Q: What surface does the binder cover on its target, mitochondrial ATP synthase regulatory component factor B from Rhabditida?

The target sequence is: MMGIRRLQDKFIVALGQHNIPGLRWVLEGFNYYDTQRVKEVGAERAAAEWIVRCGGKVKFAEIGDNFDDYNVLIKRTAQLDPRVPADNVTIETIWAENASVTGFGCRHFENLKSIKNAHFIGCKNLHDFGIEYIGQHVGDRLKVLQISDCRRITEFGLEHLKYFSALDRLILTNLKGVHGKSKMAEKLQKMPALQNTKLEIDI

The starting design, a 78-residue minibinder, is: SYKEERREILDDAESLLRIAERPRMNPEFEREILKTFLKVMKGFLSPDDYKELVDMVEKGKSLKEAIKFAIRVLRRSQ

Predicted complex (target, then binder):
Amino acid sequence: MMGIRRLQDKFIVALGQHNIPGLRWVLEGFNYYDTQRVKEVGAERAAAEWIVRCGGKVKFAEIGDNFDDYNVLIKRTAQLDPRVPADNVTIETIWAENASVTGFGCRHFENLKSIKNAHFIGCKNLHDFGIEYIGQHVGDRLKVLQISDCRRITEFGLEHLKYFSALDRLILTNLKGVHGKSKMAEKLQKMPALQNTKLEIDI
Amino acid sequence: SYKEERREILDDAESLLRIAERPRMNPEFEREILKTFLKVMKGFLSPDDYKELVDMVEKGKSLKEAIKFAIRVLRRSQ
């Protein structure tokens, strides 16, 4: 209940700041980076809440279960005290499969400490800008990145892969918005940040 | 172009459906989203389909149900 009221308040703020009619501003309300919530529960839990409310799944390094139900996530993490080190959780893996994440929402990658795997599959509102945010904040430690069936990603978004210097695997499949696919694939093979990366490219 | 705008609105609606399928919303909040949804759909649905959508909402159908209907209609007309 309290989480829903909080989202309603965020819609009011977003509307006042952007004055953008249409469904897009509603979606950005669910992607809003809530600095007060981050102060209350920390960046890791706030990001997990974001992913799960947008229809994704998360795995914390410290907990065996995966979380894909918002109420289950809140109930499980409500038992944790962010001020107690033994209660801290860090995200290991994000699966955003057909999730309602946006480029703006990718600010939630800020200050994630243990993330290793990020999968974006069928994210219809994930823009190029989101890739840049992810790369700038966690690109030096992310081990697996998948971007598949994300129709808004273009060849310009793939230029941001230069920030992902720690990848073991990069999976790029079915990216309908990318033009010059052969040239982009060649460029990715020569990209210095990806020199030790297994490239699974079928764009 | 109108065709490109229809594709974008379909993508946005599918994303909103994903959210609407998950947590139960505050009824007041759901009603505000429904108002916005109806306003947007008026520009993309035929008059007959729009009337059917409005009727669903007035009869108390959920945001999820309204979005599913609109997606079905939008997909049929490309």

A: It covers a hydrophobic helical patch around the target's Leu23, Val26, Leu27 and Phe30, and the polar loops beside it. The binder's first helix runs from that patch to the target's Gly55, Asn98, Ser100 and Asn125, and to a basic rim of Lys124, Arg151 and Arg152. Its second helix lies along the hydrophobic side. Every structure and binding effect described here is a computed prediction, not a measurement.

Q: Each trial mutates the binder that is best so far, the current lead. What does I19Y do to the starting design?

A: Computed binding goes down. The binder's Ile19, in the first helix, rests against the target's Phe30 and Ser100. With tyrosine there, the complex cannot be modelled reliably, so its contacts are unknown. The ring may be too bulky for the space.

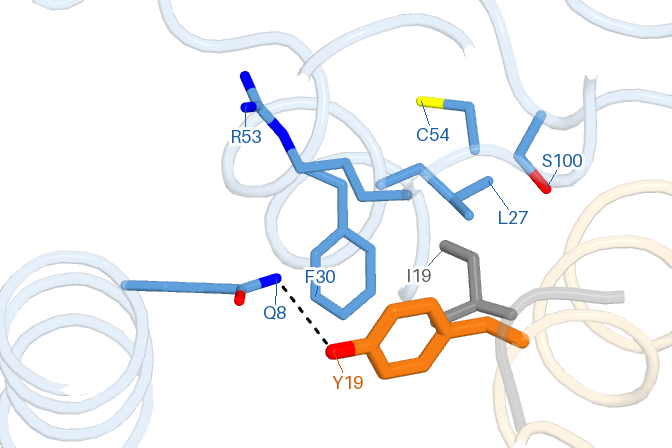
Binder mutation I19Y near the target's Phe30 and Ser100, with the old side chain gray, the new one orange and target residues blue. Dashes in these pictures mark polar contacts in a single prediction; the description keeps to bonds found in a majority of the models.

Q: What about A13E, in the same helix?

A: It also sends computed binding down. The binder's Ala13 only grazes the target's Leu23, and the glutamate version has no dependable placement. A longer, charged side chain is plausibly a poor neighbor for that leucine.

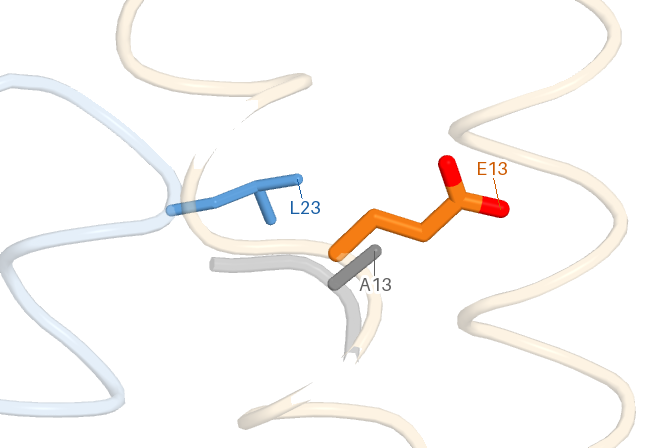
Binder mutation A13E beside the target's Leu23.

Q: How does E14R/F37Y fare?

A: Computed binding goes down. The binder's Glu14 forms a salt bridge with the target's Lys124, while its Phe37, in the second helix, leans on the target's Leu23. Arginine could turn attraction into repulsion, and tyrosine brings a hydroxyl to a hydrophobic contact. The new arrangement is uncertain, and either mutation could be responsible.

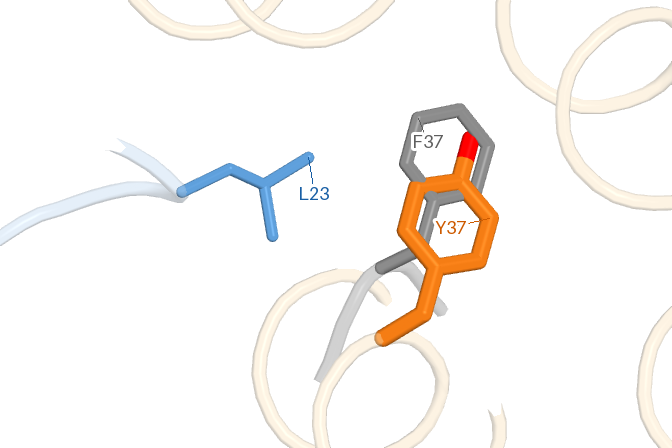
Binder mutation F37Y beside the target's Leu23.

Q: And D12P?

A: Down goes computed binding, with no trustworthy model of the complex. The binder's Asp12 lies against the target's Leu23 and Leu27, forms salt bridges with its Arg24 and Arg152, and hydrogen-bonds to its Asn125. Proline cannot supply those polar interactions and probably distorts the first helix too.

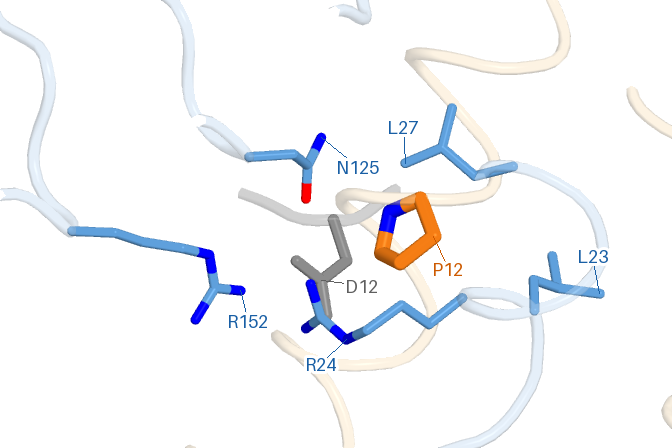
Binder mutation D12P among the target's Leu23, Arg24, Leu27, Asn125 and Arg152.

Q: What happens with R7Q?

A: Computed binding goes up, and this becomes the current lead. The binder's Arg7, early in the first helix, puts a positive charge near the target's Arg151. Neutral glutamine just brushes that residue, so the gain likely comes from relieving repulsion. Nearby, the binder's Asp11 adds a salt bridge to the target's Arg152, and its Asp12 settles against the target's Arg24.

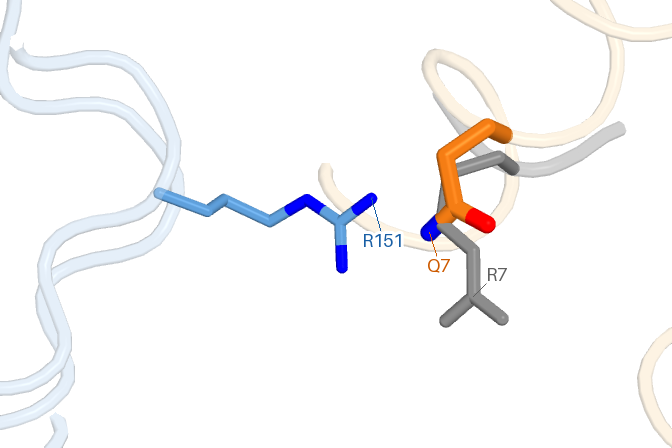
Binder mutation R7Q next to the target's Arg151.

Q: With Gln7 carried forward, what does D12E/V40L do?

A: Computed binding goes down sharply. Each mutation lengthens a side chain at the interface: the binder's Asp12, which pairs with the target's Arg24 and Asn125, and its Val40, which sits on the target's Gly22 and Leu23. Crowding is possible at either spot, but the variant cannot be placed with confidence, and the two effects cannot be separated.

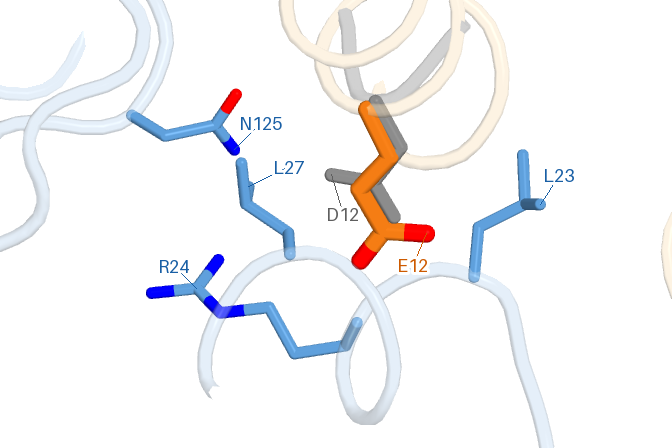
Binder mutation D12E among the target's Leu23, Arg24, Leu27 and Asn125.

Q: How about F29L?

A: Computed binding goes up, so Leu29 joins Gln7 in the current lead. Near the start of the second helix, the binder's Phe29 touches the target's Gln8, Phe11, Ile12 and Phe30. Leucine keeps only Ile12, while the binder's Ile9 comes against the target's Leu23. The contacts do not readily explain the gain, though a smaller hydrophobic side chain may let the helices seat more comfortably.

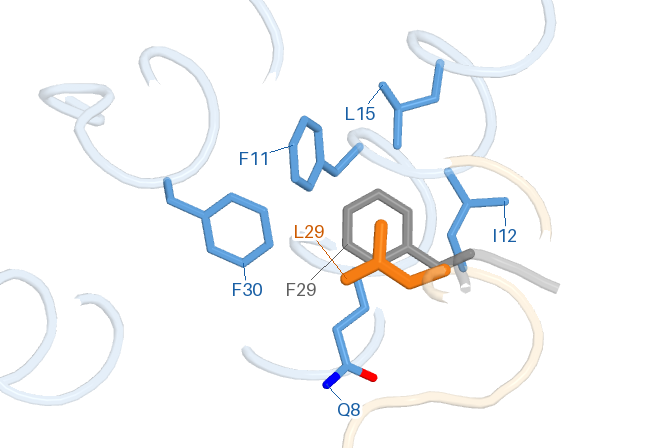
Binder mutation F29L near the target's Gln8, Phe11, Ile12 and Phe30.

Q: What comes of N26D?

A: Computed binding is about the same, and the mutation is not kept. The binder's Asn26, in the loop between its helices, has no consistent partner on the target. Aspartate reaches the target's Gly3 and Ile4, and the binder's Leu29 meets the target's Phe30, but these additions appear to be worth little.

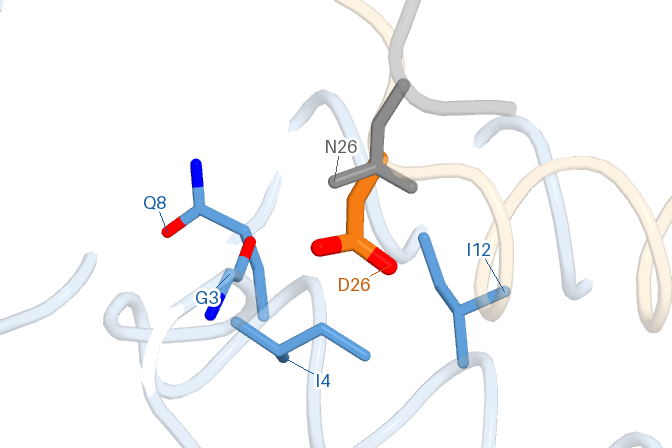
Binder mutation N26D near the target's Gly3 and Ile4.

Q: And the pair I19V/E28P?

A: It brings computed binding down. Valine at binder position 19 still touches the target's Phe30 but no longer its Ser100. Proline replaces the binder's Glu28, which has no regular contact from its place in the second helix, and meets the target's Ile4. The binder's Ile9 also leaves the target's Leu23. Valine may be too short, though the proline could equally be the cause.

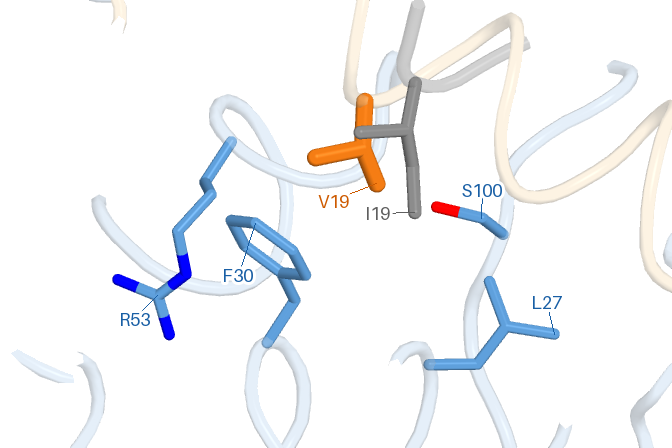
Binder mutation I19V near the target's Phe30 and Ser100.

Q: What about I19S/E28W, at the same positions?

A: Computed binding goes down a long way. The binder's Ser19 stays by the target's Phe30 and hydrogen-bonds to its Ser100, while the binder's Trp28 finds the target's Val13. The whole binder shifts. Its Leu16 gains the target's Val26 and Phe30, and its Asp12 bonds to the backbone of the target's Arg24.

However, the binder's Asp11 loses its salt bridge to the target's Arg152, its Glu14 stops resting on the target's Lys124, and its Ser15 loses a backbone hydrogen bond with the target's Ser100. The new contacts seem a poor exchange, though neither mutation can be singled out.

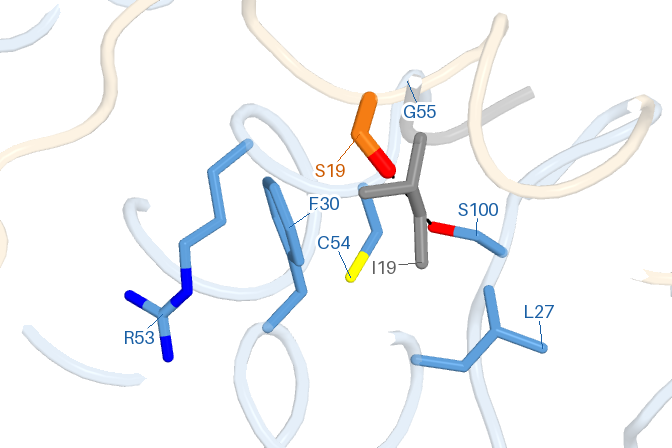
Binder mutation I19S near the target's Phe30 and Ser100.

Q: What does F37W do?

A: Computed binding goes down. Like phenylalanine, the binder's Trp37 rests on the target's Leu23. The binder's Glu28 and Leu29 pick up the target's Val13 and Phe30 respectively, but its Ile33 loses Phe30. The larger ring may nudge the second helix into a less favorable fit.

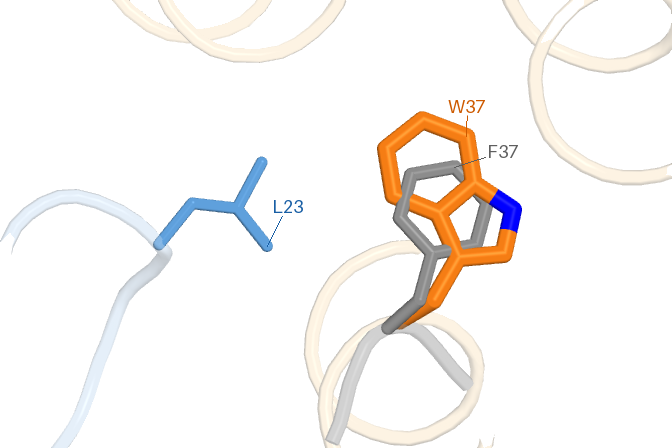
Binder mutation F37W beside the target's Leu23.

Q: How does D12E/R18H turn out?

A: Computed binding goes down steeply. The binder's Glu12 keeps aspartate's contacts with the target's Leu23, Arg24 and Leu27, including the salt bridge, but loses the hydrogen bond to Asn125. Farther along the first helix, the binder's Arg18 hydrogen-bonds to the backbone of the target's Gly55 and Asn98, whereas the shorter histidine reaches only Asn98. The binder's Ile9 also slips off the target's Leu23. Both variants containing Glu12 drop heavily, which casts suspicion on it, but neither isolates it.

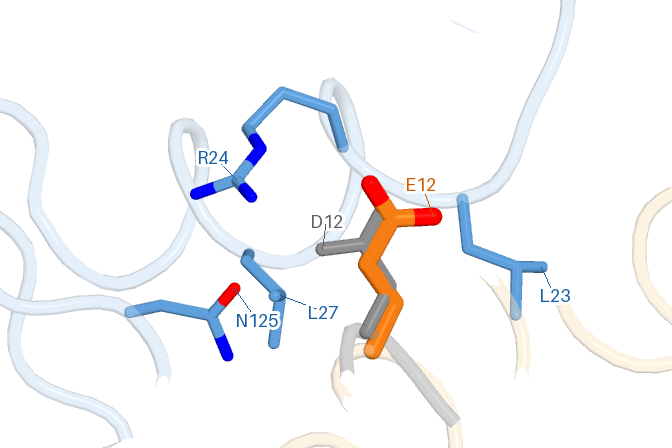
Binder mutation D12E with the target's Leu23, Arg24, Leu27 and Asn125.

Q: What is the result of F37D?

A: Computed binding goes down by a large margin, and no reliable structure emerges. The binder trades the ring that covers the target's Leu23 for a short, charged side chain. That probably removes hydrophobic contact and puts a carboxylate where shedding water is costly.

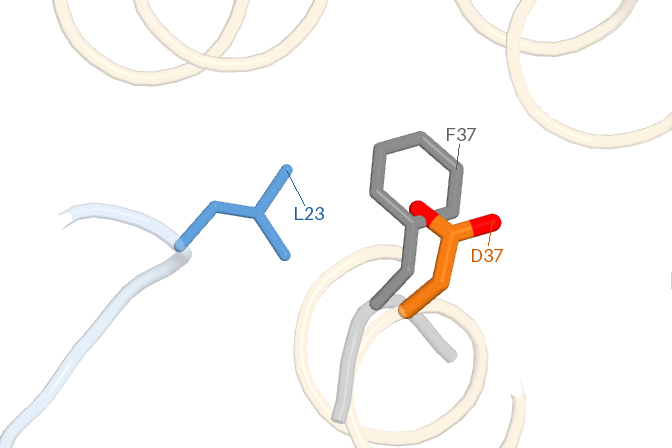
Binder mutation F37D beside the target's Leu23.

Q: And I19R?

A: Here too computed binding goes far down, and the binder's placement is uncertain. A long, charged side chain replaces the binder's isoleucine beside the target's Phe30 and Ser100. Together with the tyrosine, valine and serine variants, this suggests a preference for a medium-sized hydrophobic residue, although the latter two come with other mutations.

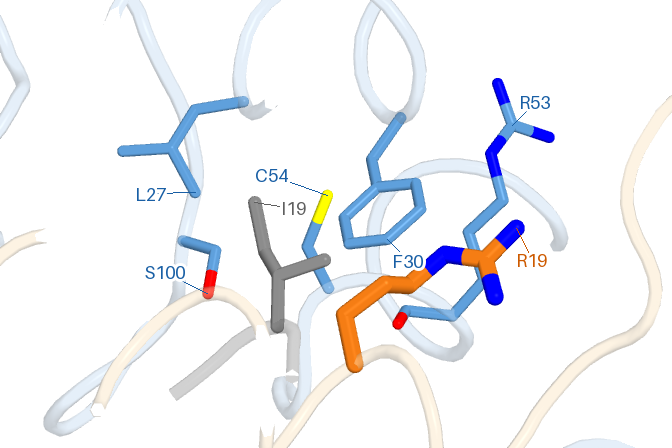
Binder mutation I19R near the target's Phe30 and Ser100.

Q: What does P23F/R24P do?

A: Computed binding goes up strongly, and both mutations enter the current lead. In the binder's loop, Pro23 has no lasting contact and Arg24 only skims the target's Asn71. The new Phe23 nestles among the target's Gln8, Phe30, Arg53 and Tyr70. The new Pro24 lies against the target's Tyr70 and Asn71 and makes a backbone hydrogen bond with its Gln8.

The binder's neighboring residues join in: Arg22 bonds to the backbone of the target's Gly55, while Asn26 makes a backbone hydrogen bond with the target's Gln8 and Leu29 touches that same glutamine. The ring plausibly fills an unused hollow while proline steadies the loop, but the credit belongs to the pair.

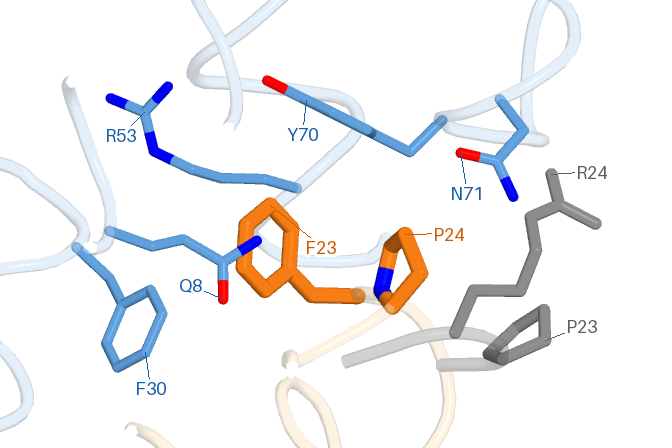
Binder mutations P23F/R24P among the target's Gln8, Phe30, Arg53, Tyr70 and Asn71, with the old binder laid onto the new pose.

Q: On that design, how does F37L/K39L do?

A: Computed binding holds roughly level, so the current lead stays. The binder's Leu37 maintains the contact with the target's Leu23, and its Leu39 gives up lysine's faint touch on the target's Asn19. Elsewhere, gains such as the binder's Leu16 meeting the target's Val26 and Phe30 come with losses, such as its Pro24 leaving the target's Asn71. Position 37 appears to tolerate a nonaromatic hydrophobic residue, at least in this pairing.

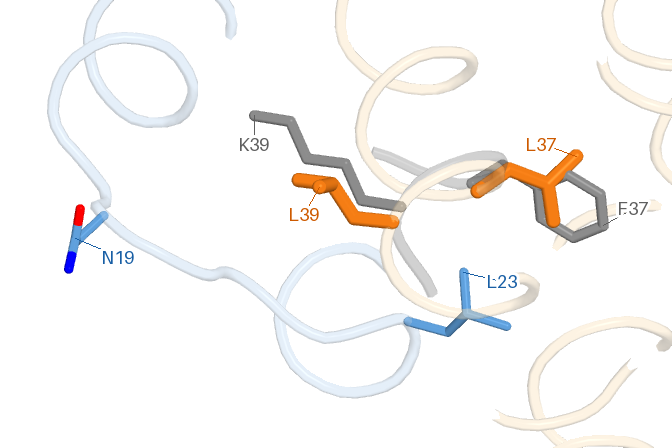
Binder mutations F37L/K39L near the target's Asn19 and Leu23.

Q: What about E32K?

A: Computed binding is essentially unchanged, and the mutation is left out. Glutamate and lysine at this position in the binder's second helix both lie against the target's Leu15, suggesting that the contact relies on their carbon chains rather than their charge. The binder's Asp11 settles against the target's Arg152 and its Phe23 reaches the target's Leu7, with no clear benefit.

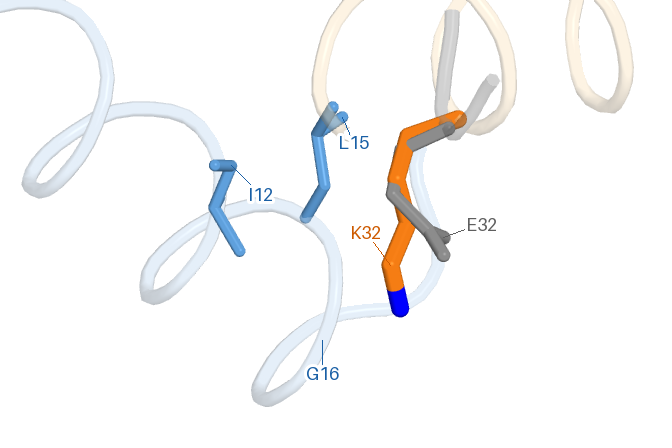
Binder mutation E32K near the target's Ile12, Leu15 and Gly16.

Q: Which design is best overall?

A: It is the one carrying R7Q/P23F/R24P/F29L. Its computed binding is far above that of the starting design, and its interface is predicted with confidence.

Its sequence is: SYKEERQEILDDAESLLRIAERFPMNPELEREILKTFLKVMKGFLSPDDYKELVDMVEKGKSLKEAIKFAIRVLRRSQ

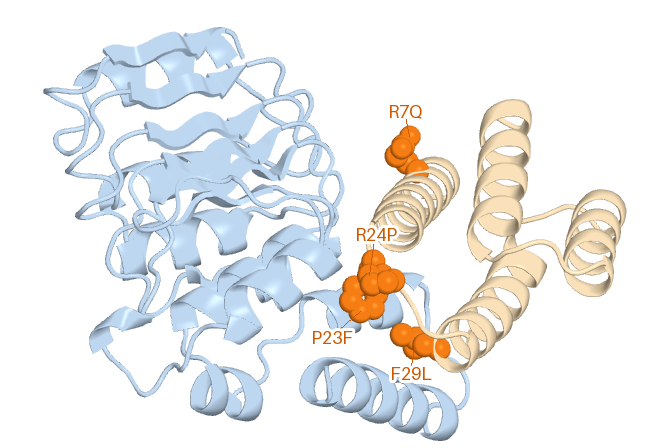
The whole final complex, with the target pale blue, the binder pale orange and the side chains that differ from the start as orange spheres.

Q: So what does this target want from a binder?

A: At the basic rim, the predictions favor a neutral residue at binder position 7 and retain the acidic Asp11, Asp12 and Glu14, which pair with the target's Arg151, Arg152, Arg24 and Lys124. The binder's Ser15, Arg18 and Arg22 supply hydrogen bonds, the arginines reaching target backbone around Gly55 and Asn98.

Over the hydrophobic patch, they favor nonpolar side chains of fitting size on the binder: isoleucine at 19, leucine over phenylalanine at 29, and phenylalanine or perhaps leucine at 37, supported by Ile9, Leu16, Ile33 and Val40. The largest predicted gain comes from Phe23 and Pro24 together in the binder's loop, engaging the target around Gln8, Phe30 and Tyr70.

The predictions disfavor positive charge near the target's Arg151, proline at binder position 12, the charged replacements tried at 13, 19 and 37, and larger rings at 19 and 37. Lengthening the binder's Asp12 or shortening its Arg18 also looks risky, though that evidence comes only from paired mutations.